# Mutating a minibinder against an Arabidopsis OTU domain

The target is the OTU domain of putative ovarian tumor domain-containing deubiquitinating enzyme 8 from Arabidopsis thaliana: MMKSDGNCQFRALADQLYQNSDCHELVRQEIVKQNMSLSTNSQWGDEVTLRVAADVYQVKIILITSIKLIPFMEFLPKSQKEPDKVIHMSYLAGIHFNSIYKK

The starting design is a 91-residue minibinder: SPNQLRVDLSSLSPKERKRMIRKLERLIKIYEKLAENNLYDENKEPSDDAVTLNHLKVILNFYKLNKDDKSWYMISIQNKKVGKRIERLLQ

Structure prediction before any mutation:
């Protein structure tokens, strides 16, 4: 199994948030800053990252996966305000994250 | 994104969507067999067959979940060979 590094997740987020996947380090830094007191390495660390990203950027994240039992997930900001934006991503189990674009 | 292939996921009529879902299910069975003994390439990266399989699964789940959405979507595929393969398979 290929190790999924954090770059693909942050590149997909940067592409959706800033229309520039090269901004991934900035996105990583903002998420890590928000999540420094939450050092849970639960079995799905990438899930925690997406939950924090939804809060930091006030976005709804729709994730469509290749996992039969978990075909999709939604990550919403904790705030009661309507999310500023809806972004779509795909997760290929054990491989990487990609952007999905709505026309 | 110059090094990515964006694959168009057409908005489909109910009849076309049902046909596409059955096609994807058949293709997934094929690629499960192809990837079974070819999960990794020589560099320990997922093989083109394994990547193809997982994209087909994502696309299947996309069509199952977006029954009423008439919007057009594009999925970004970083491997150009896999992206072209997916385009051909979905025709």
């Amino acid at each position: 199994m290929m190790k999924s590094d954090g770059n693909c997740q942050f590149r997909a987020l940067a592409d959706q948030l800033y229309q520039n996947s090269d901004c991934h380090e900035l996105v990583r830094q903002e998420i890590v800053k928000q999540n420094m007191s939450l050092s849970t390495n639960s079995q799905w660390g990438d899930e925690v990252t997406l939950r924090v990203a939804a809060d930091v950027y006030q976005v709804k994240i729709i994730l469509i996966t290749s996992i039969k039992l978990i075909p999709f997930m939604e990550f919403l900001p904790k705030s009661q305000k309507e999310p500023d934006k809806v972004i779509h991503m795909s997760y290929l189990a054990g491989i990487h994250f990609n952007s999905i674009y709505k026309k | 994104s110059p090094n990515q292939l964006r694959v168009d996921l057409s908005s489909l009529s109910p009849k076309e969507r049902k046909r596409m879902i059955r096609k994807l299910e058949r293709l997934i069975k094929i690629y499960e067999k192809l990837a079974e003994n070819n999960l990794y390439d020589e560099n320990k990266e997922p093989s083109d067959d394994a990547v193809t399989l997982n994209h087909l699964k994502v696309i299947l789940n996309f069509y199952k979940l977006n029954k009423d959405d008439k919007s057009w979507y594009m999925i970004s595929i970083q491997n150009k060979k896999v992206g072209k393969r997916i385009e051909r398979l979905l025709q």

The site consists mostly of target strands and nearby loops. The binder's second helix lies across target I64, T65, S66 and L92, while its second strand pairs with the target backbone at S99, Y101 and K103.

All structures and binding effects here come from a computer model's assessment of the interface, and none is measured. Each candidate is made from and compared with the reference, the best design so far.

## Candidate 1

Problem: What does Y to W at position 73, in the binder's second strand, do?

Solution: It is predicted to boost binding and is carried forward. Tyrosine rests against target H88, I100 and K102. Tryptophan keeps these neighbours and adds target Y101, so its broader ring may cover this patch better in the starting design.

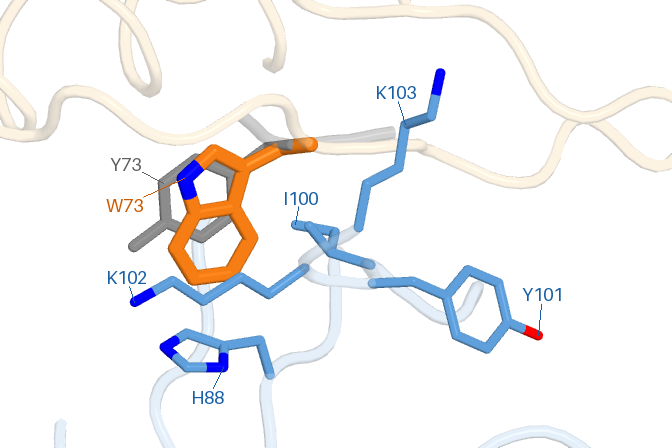
Y to W at position 73, with the old side chain gray, the new one orange, and target H88, I100, Y101, K102 and K103 blue. Throughout, dashed lines are the polar contacts of just the one model drawn; some don't hold up in repeat predictions, and the text doesn't count them.

## Candidate 2

Problem: How do H to Y at position 55, L to V at position 65 and M to E at position 74 fare together?

Solution: Predicted binding is improved, and all three enter the reference. In the second helix, Y55 keeps target L92 and adds a hydrogen bond to target H96, while V65 still meets target F72. In the second strand, E74 retains the backbone bond to target Y101, and its negative charge adds a salt bridge to target K103. Either new polar contact could help, but no mutation is tested alone.

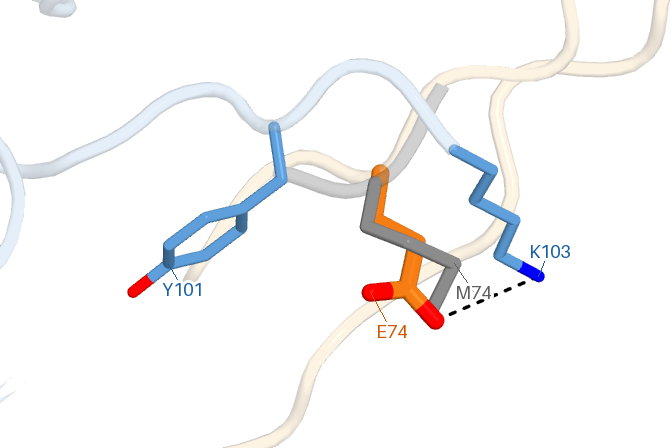
M to E at position 74, beside target Y101 and K103.

## Candidate 3

Problem: What follows from Q to L at position 4, in a loop near the binder's N terminus?

Solution: The result is a large predicted loss. Glutamine only grazes target N98, whereas leucine settles against target Y101. Despite new contacts elsewhere, binder R6 loses target Y101, binder D8 loses its salt bridge, and binder V58 leaves target I64. Leucine may compete for the tyrosine ring and shift the binder.

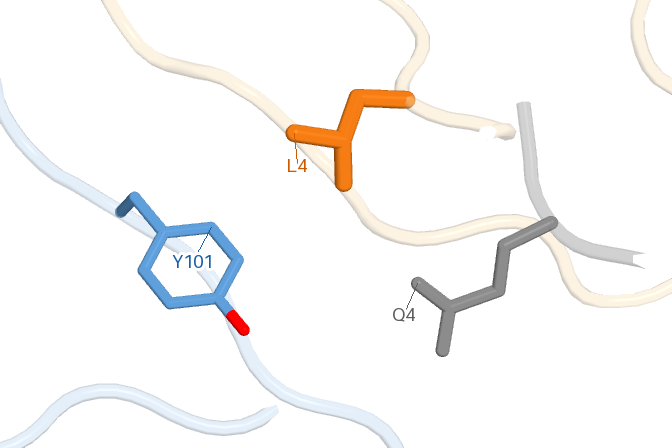
Q to L at position 4 near target Y101, with the old binder laid onto the new pose.

## Candidate 4

Problem: What is the effect of W to F at position 73?

Solution: Predicted binding is sharply reduced. Tryptophan covers target H88, I100, Y101 and K102, but the phenylalanine variant cannot be placed reliably. Since tyrosine also fits here, the site may favor a ring with a polar group, which phenylalanine lacks.

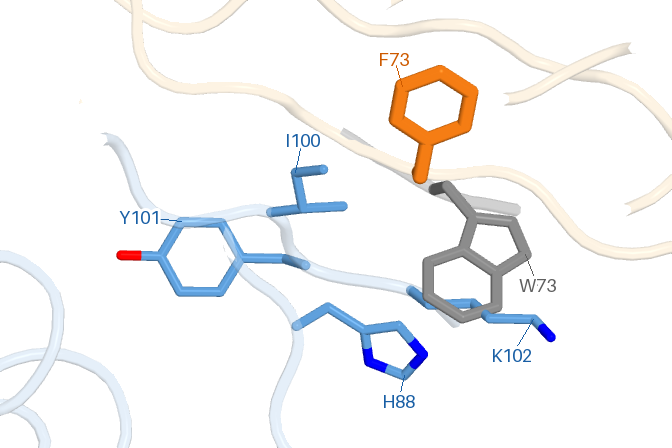
W to F at position 73, with target H88, I100, Y101 and K102.

## Candidate 5

Problem: What happens with V to Q at position 58 and Q to S at position 78?

Solution: The pair is far inferior by the score, and its placement is uncertain. In the reference, helix residue V58 nestles among target I64, T65, S66 and L92, and loop residue Q78 touches target H96. A longer, polar glutamine plausibly suits the valine's partly hydrophobic niche poorly, though either mutation could be responsible.

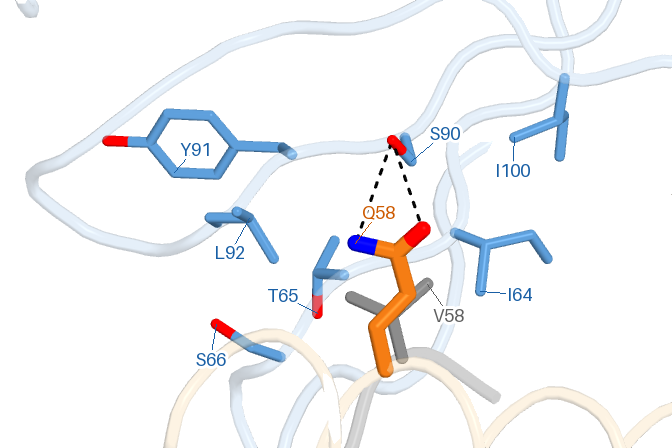
V to Q at position 58, with target residues including I64, T65, S66 and L92.

## Candidate 6

Problem: How does V to T at position 58 compare with the reference?

Solution: It is predicted to diminish binding greatly, and no dependable bound arrangement emerges. Threonine has nearly valine's shape but swaps a methyl for a hydroxyl. This suggests that the spot between target I64 and L92 needs a nonpolar group, since burying an unpaired hydroxyl is costly.

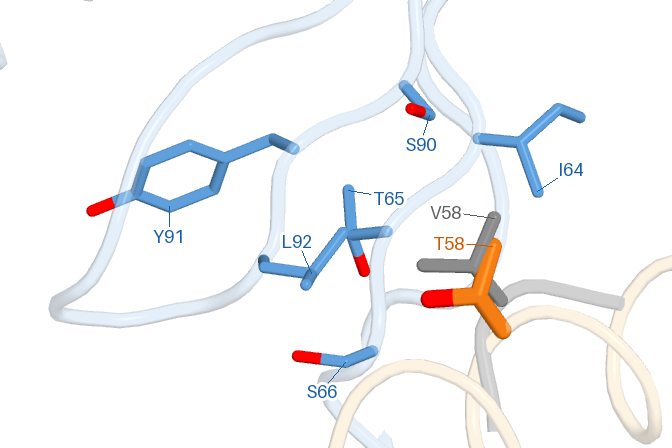
V to T at position 58, amid target I64, T65, S66, S90, Y91 and L92.

## Candidate 7

Problem: What comes of N to F at position 54 with W to D at position 72?

Solution: They bring a large predicted loss and leave the binder's position unresolved. In the reference, helix residue N54 hydrogen bonds to target S66 and touches target L92 and I95, while loop residue W72 pairs with the backbone of target K103. Phenylalanine cannot make asparagine's side-chain bond and may crowd the site, but this candidate alone cannot separate the mutations.

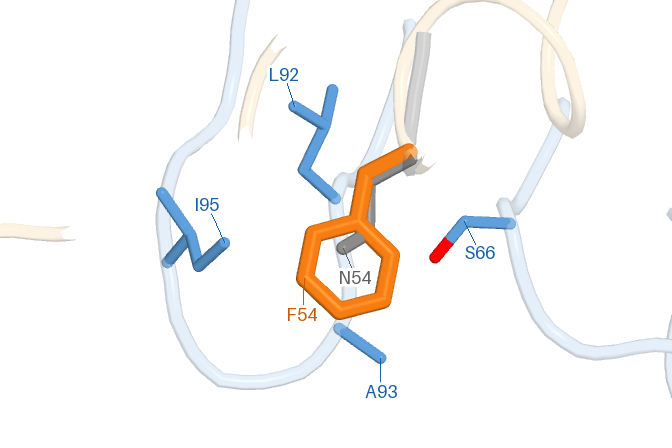
N to F at position 54, facing target S66, L92, A93 and I95.

## Candidate 8

Problem: What do V to Y at position 65, W to D at position 72 and S to T at position 76 do together?

Solution: Predicted binding is essentially unchanged, so the reference stays. Binder Y65 reaches target I62 as well as F72, and binder D72 holds the backbone bond to target K103. Binder T76 still pairs with target S99 but gives up the hydrogen bond to target N98 and contact with Y101. Gains and losses may cancel.

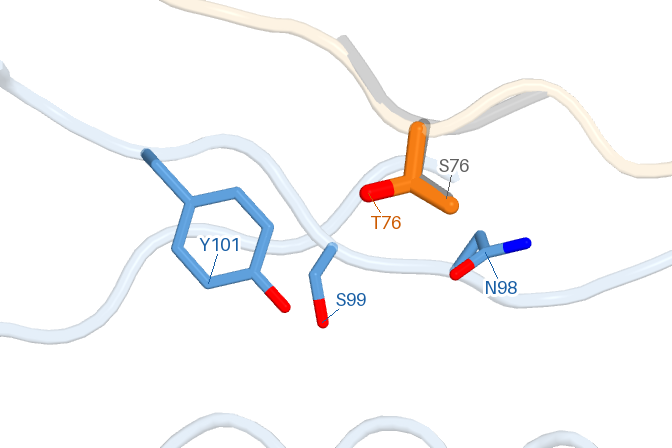
S to T at position 76, beside target N98, S99 and Y101.

## Candidate 9

Problem: How does the binder respond to E to W at position 74 and S to H at position 76, both in its second strand?

Solution: Predicted binding is reduced. Backbone pairing survives, and binder H76 adds a hydrogen bond to target Y101, but uncharged W74 loses the salt bridge to target K103. Binder V58 also slips off target I64. The missing charge or the added bulk could be the cause.

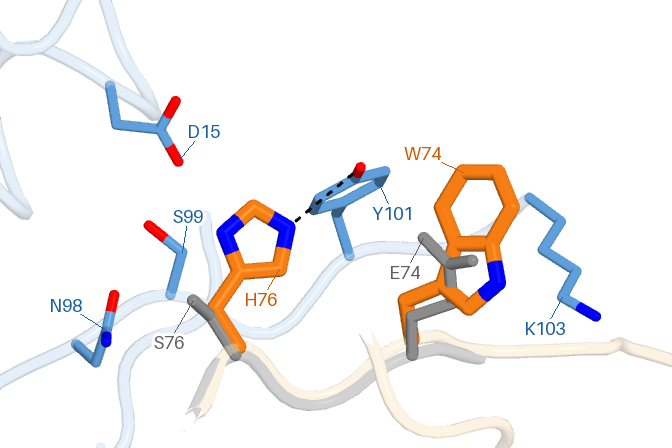
S to H at position 76 and E to W at position 74, with target D15, N98, S99, Y101 and K103.

## Candidate 10

Problem: What does W to D at position 72 do alone?

Solution: It gives a predicted gain and joins the reference. Both residues touch target K103 and bond to its backbone, so the contacts do not explain the difference. A negative charge may suit the nearby target lysines, K102 and K103. The result also points to F54 as the likelier trouble in candidate 7.

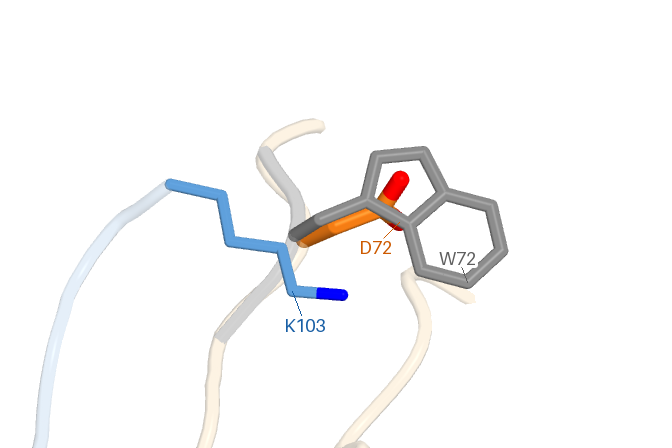
W to D at position 72, next to target K103.

## Candidate 11

Problem: Where does S to V at position 76 rank?

Solution: It is slightly inferior by the score. Valine keeps the pairing with target S99 and lies against target N98 and Y101, but the backbone hydrogen bond to N98 disappears. Binder E74 and I75 lose side-chain contact with target Y101 and I100 respectively, hinting at a less snug strand.

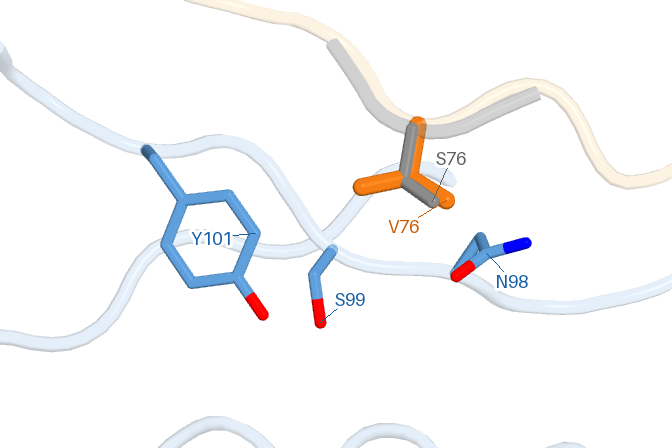
S to V at position 76, with target N98, S99 and Y101.

## Candidate 12

Problem: What results from D to S at position 72?

Solution: Predicted binding is about the same, and D72 stays. Serine preserves the contact and backbone bond with target K103. Since a neutral residue does as well, the gain in candidate 10 may owe more to a small polar side chain replacing tryptophan than to charge.

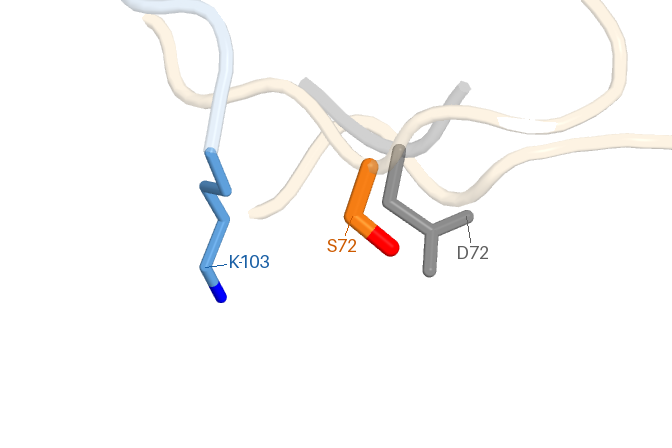
D to S at position 72, beside target K103.

## Candidate 13

Problem: How does D to E at position 8, in the binder's first strand, fare?

Solution: It is roughly level by the score and is not kept. Aspartate forms a salt bridge with target K103, which the longer glutamate merely brushes. Binder E74 loses its bridge to that lysine too, suggesting that these exact pairings are dispensable.

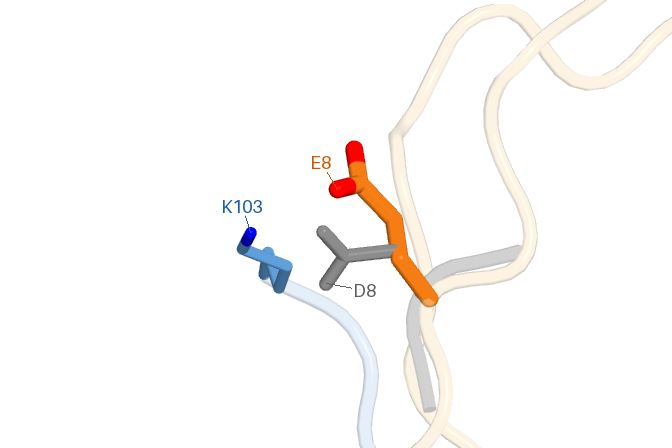
D to E at position 8, near target K103.

## Candidate 14

Problem: What happens when W to Y at position 73 accompanies S to V at position 76?

Solution: Predicted binding is practically unchanged, and the reference stands. Tyrosine now reaches the same target residues as tryptophan, including Y101, so the larger ring may offer little in this setting. Valine again trades the backbone hydrogen bond to target N98 for simple contact.

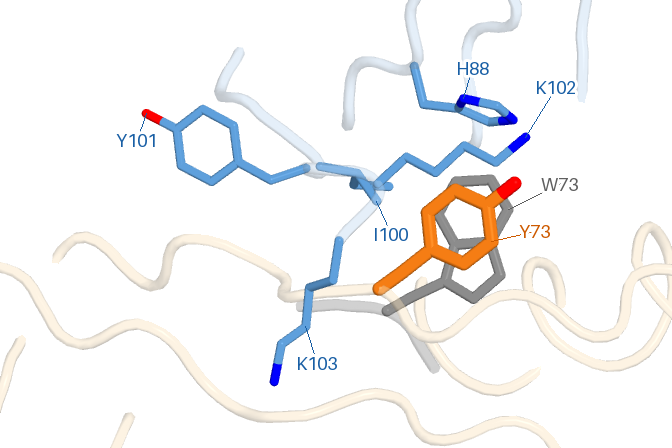
W to Y at position 73, against target H88, I100, Y101, K102 and K103.

## Candidate 15

Problem: What is the effect of N to M at position 66 with W to Y at position 73?

Solution: The pair is superior by the score and becomes the reference. Binder loop residue N66 has no lasting target contact, while methionine just reaches target H88. Tyrosine keeps tryptophan's partners. Elsewhere, binder V58 gains target L92 and binder V65 gains target I64, so the helix may sit better. Candidate 14 shows those contacts without a gain, however, so the cause remains unclear.

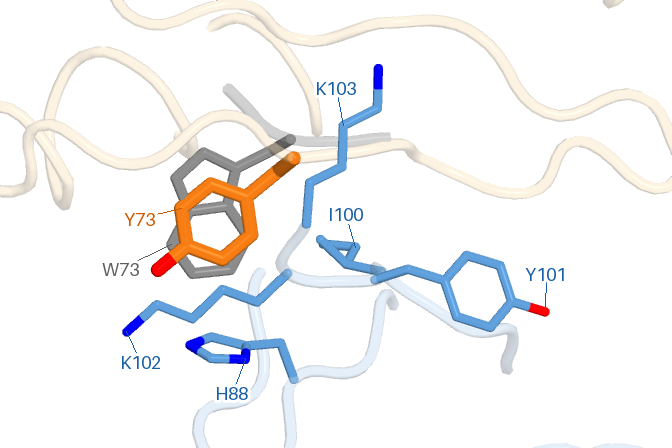
W to Y at position 73, with target H88 and I100 through K103.

## Candidate 16

Problem: What follows from D to M at position 8?

Solution: There is a slight predicted loss. The salt bridge to target K103 goes, and methionine finds no stable partner. Because glutamate loses the bridge at no evident cost, a negative charge near the lysine may matter more than the precise pairing.

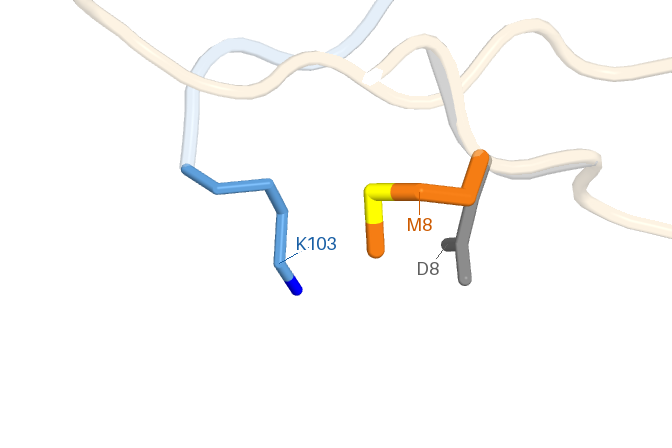
D to M at position 8, shown with target K103.

## Candidate 17

Problem: What does R to V at position 6, in the first strand, do?

Solution: It is predicted to diminish binding. Valine still touches target Y101, as arginine does, but binder Y55 loses its hold on target H96 and binder V58 leaves target L92. The long arginine may help set the binder's orientation, although the local contact does not explain the loss.

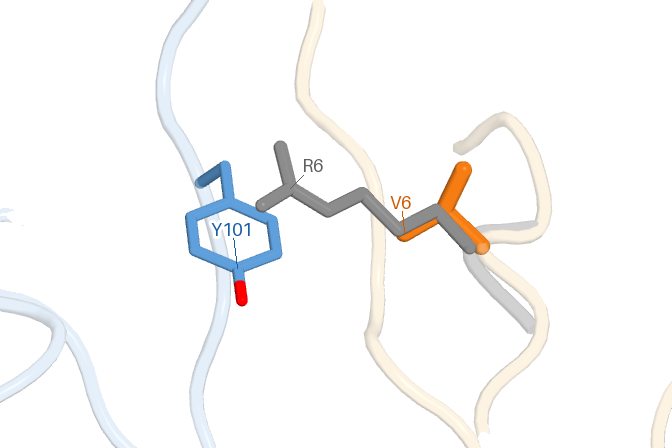
R to V at position 6, beside target Y101.

## Candidate 18

Problem: How does S to V at position 76 fare now that the reference carries M66 and Y73?

Solution: Predicted binding is about unchanged, and serine remains. Valine again keeps the pairing with target S99 and loses the backbone bond to target N98, while binder Q78 gains a hydrogen bond to N98. Together with candidate 11, this suggests that valine is tolerated at little or no cost.

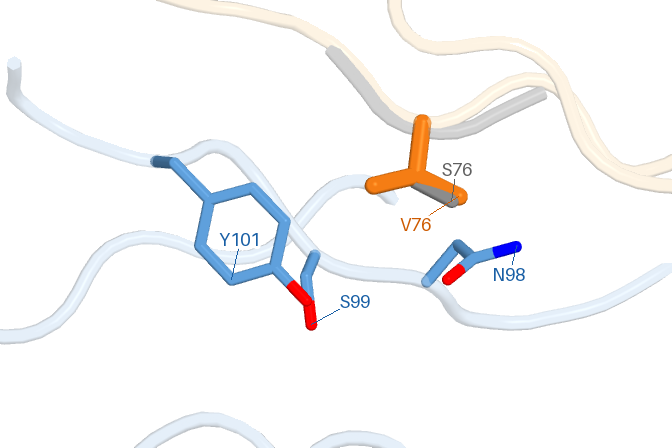
S to V at position 76, alongside target N98, S99 and Y101.

## What the target wants

The best design is candidate 15, far superior to the start by the score, with a confidently predicted interface. It differs from the start by Y55, V65, M66, D72 and E74.

Its sequence is: SPNQLRVDLSSLSPKERKRMIRKLERLIKIYEKLAENNLYDENKEPSDDAVTLNYLKVILNFYKVMKDDKSDYEISIQNKKVGKRIERLLQ

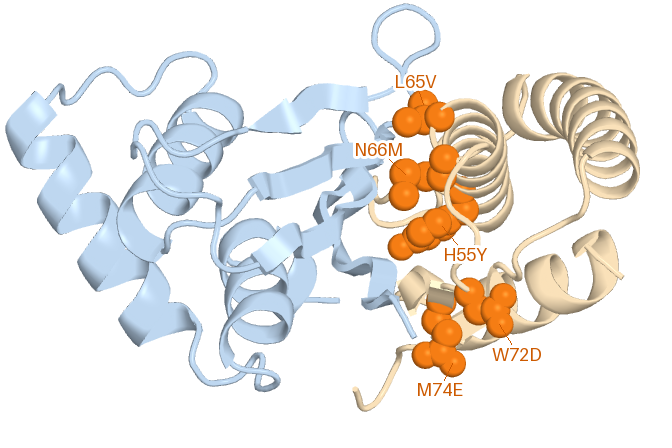
The final complex, with the target pale blue, the binder pale orange and the side chains that differ from the start as orange spheres.

The predictions favor a helix seated on target I64, S66 and L92, beside a strand paired with target S99 through K103. On the binder's helix, they favor nonpolar valine at 58 and probably asparagine at 54, which bonds to target S66. Binder Y55, V65 and M66 belong to winning combinations, though none is tested alone.

Along the pairing strand and its preceding loop, the predictions favor a small polar residue at 72, tyrosine or tryptophan at 73, probably glutamate at 74, and a compact residue such as serine at 76. On the first strand, they prefer arginine at 6 and, mildly, an acidic residue at 8.

The changes they most clearly advise against are a polar side chain at 58, phenylalanine at 73, leucine at 4 and, less certainly, a bulky ring at 54.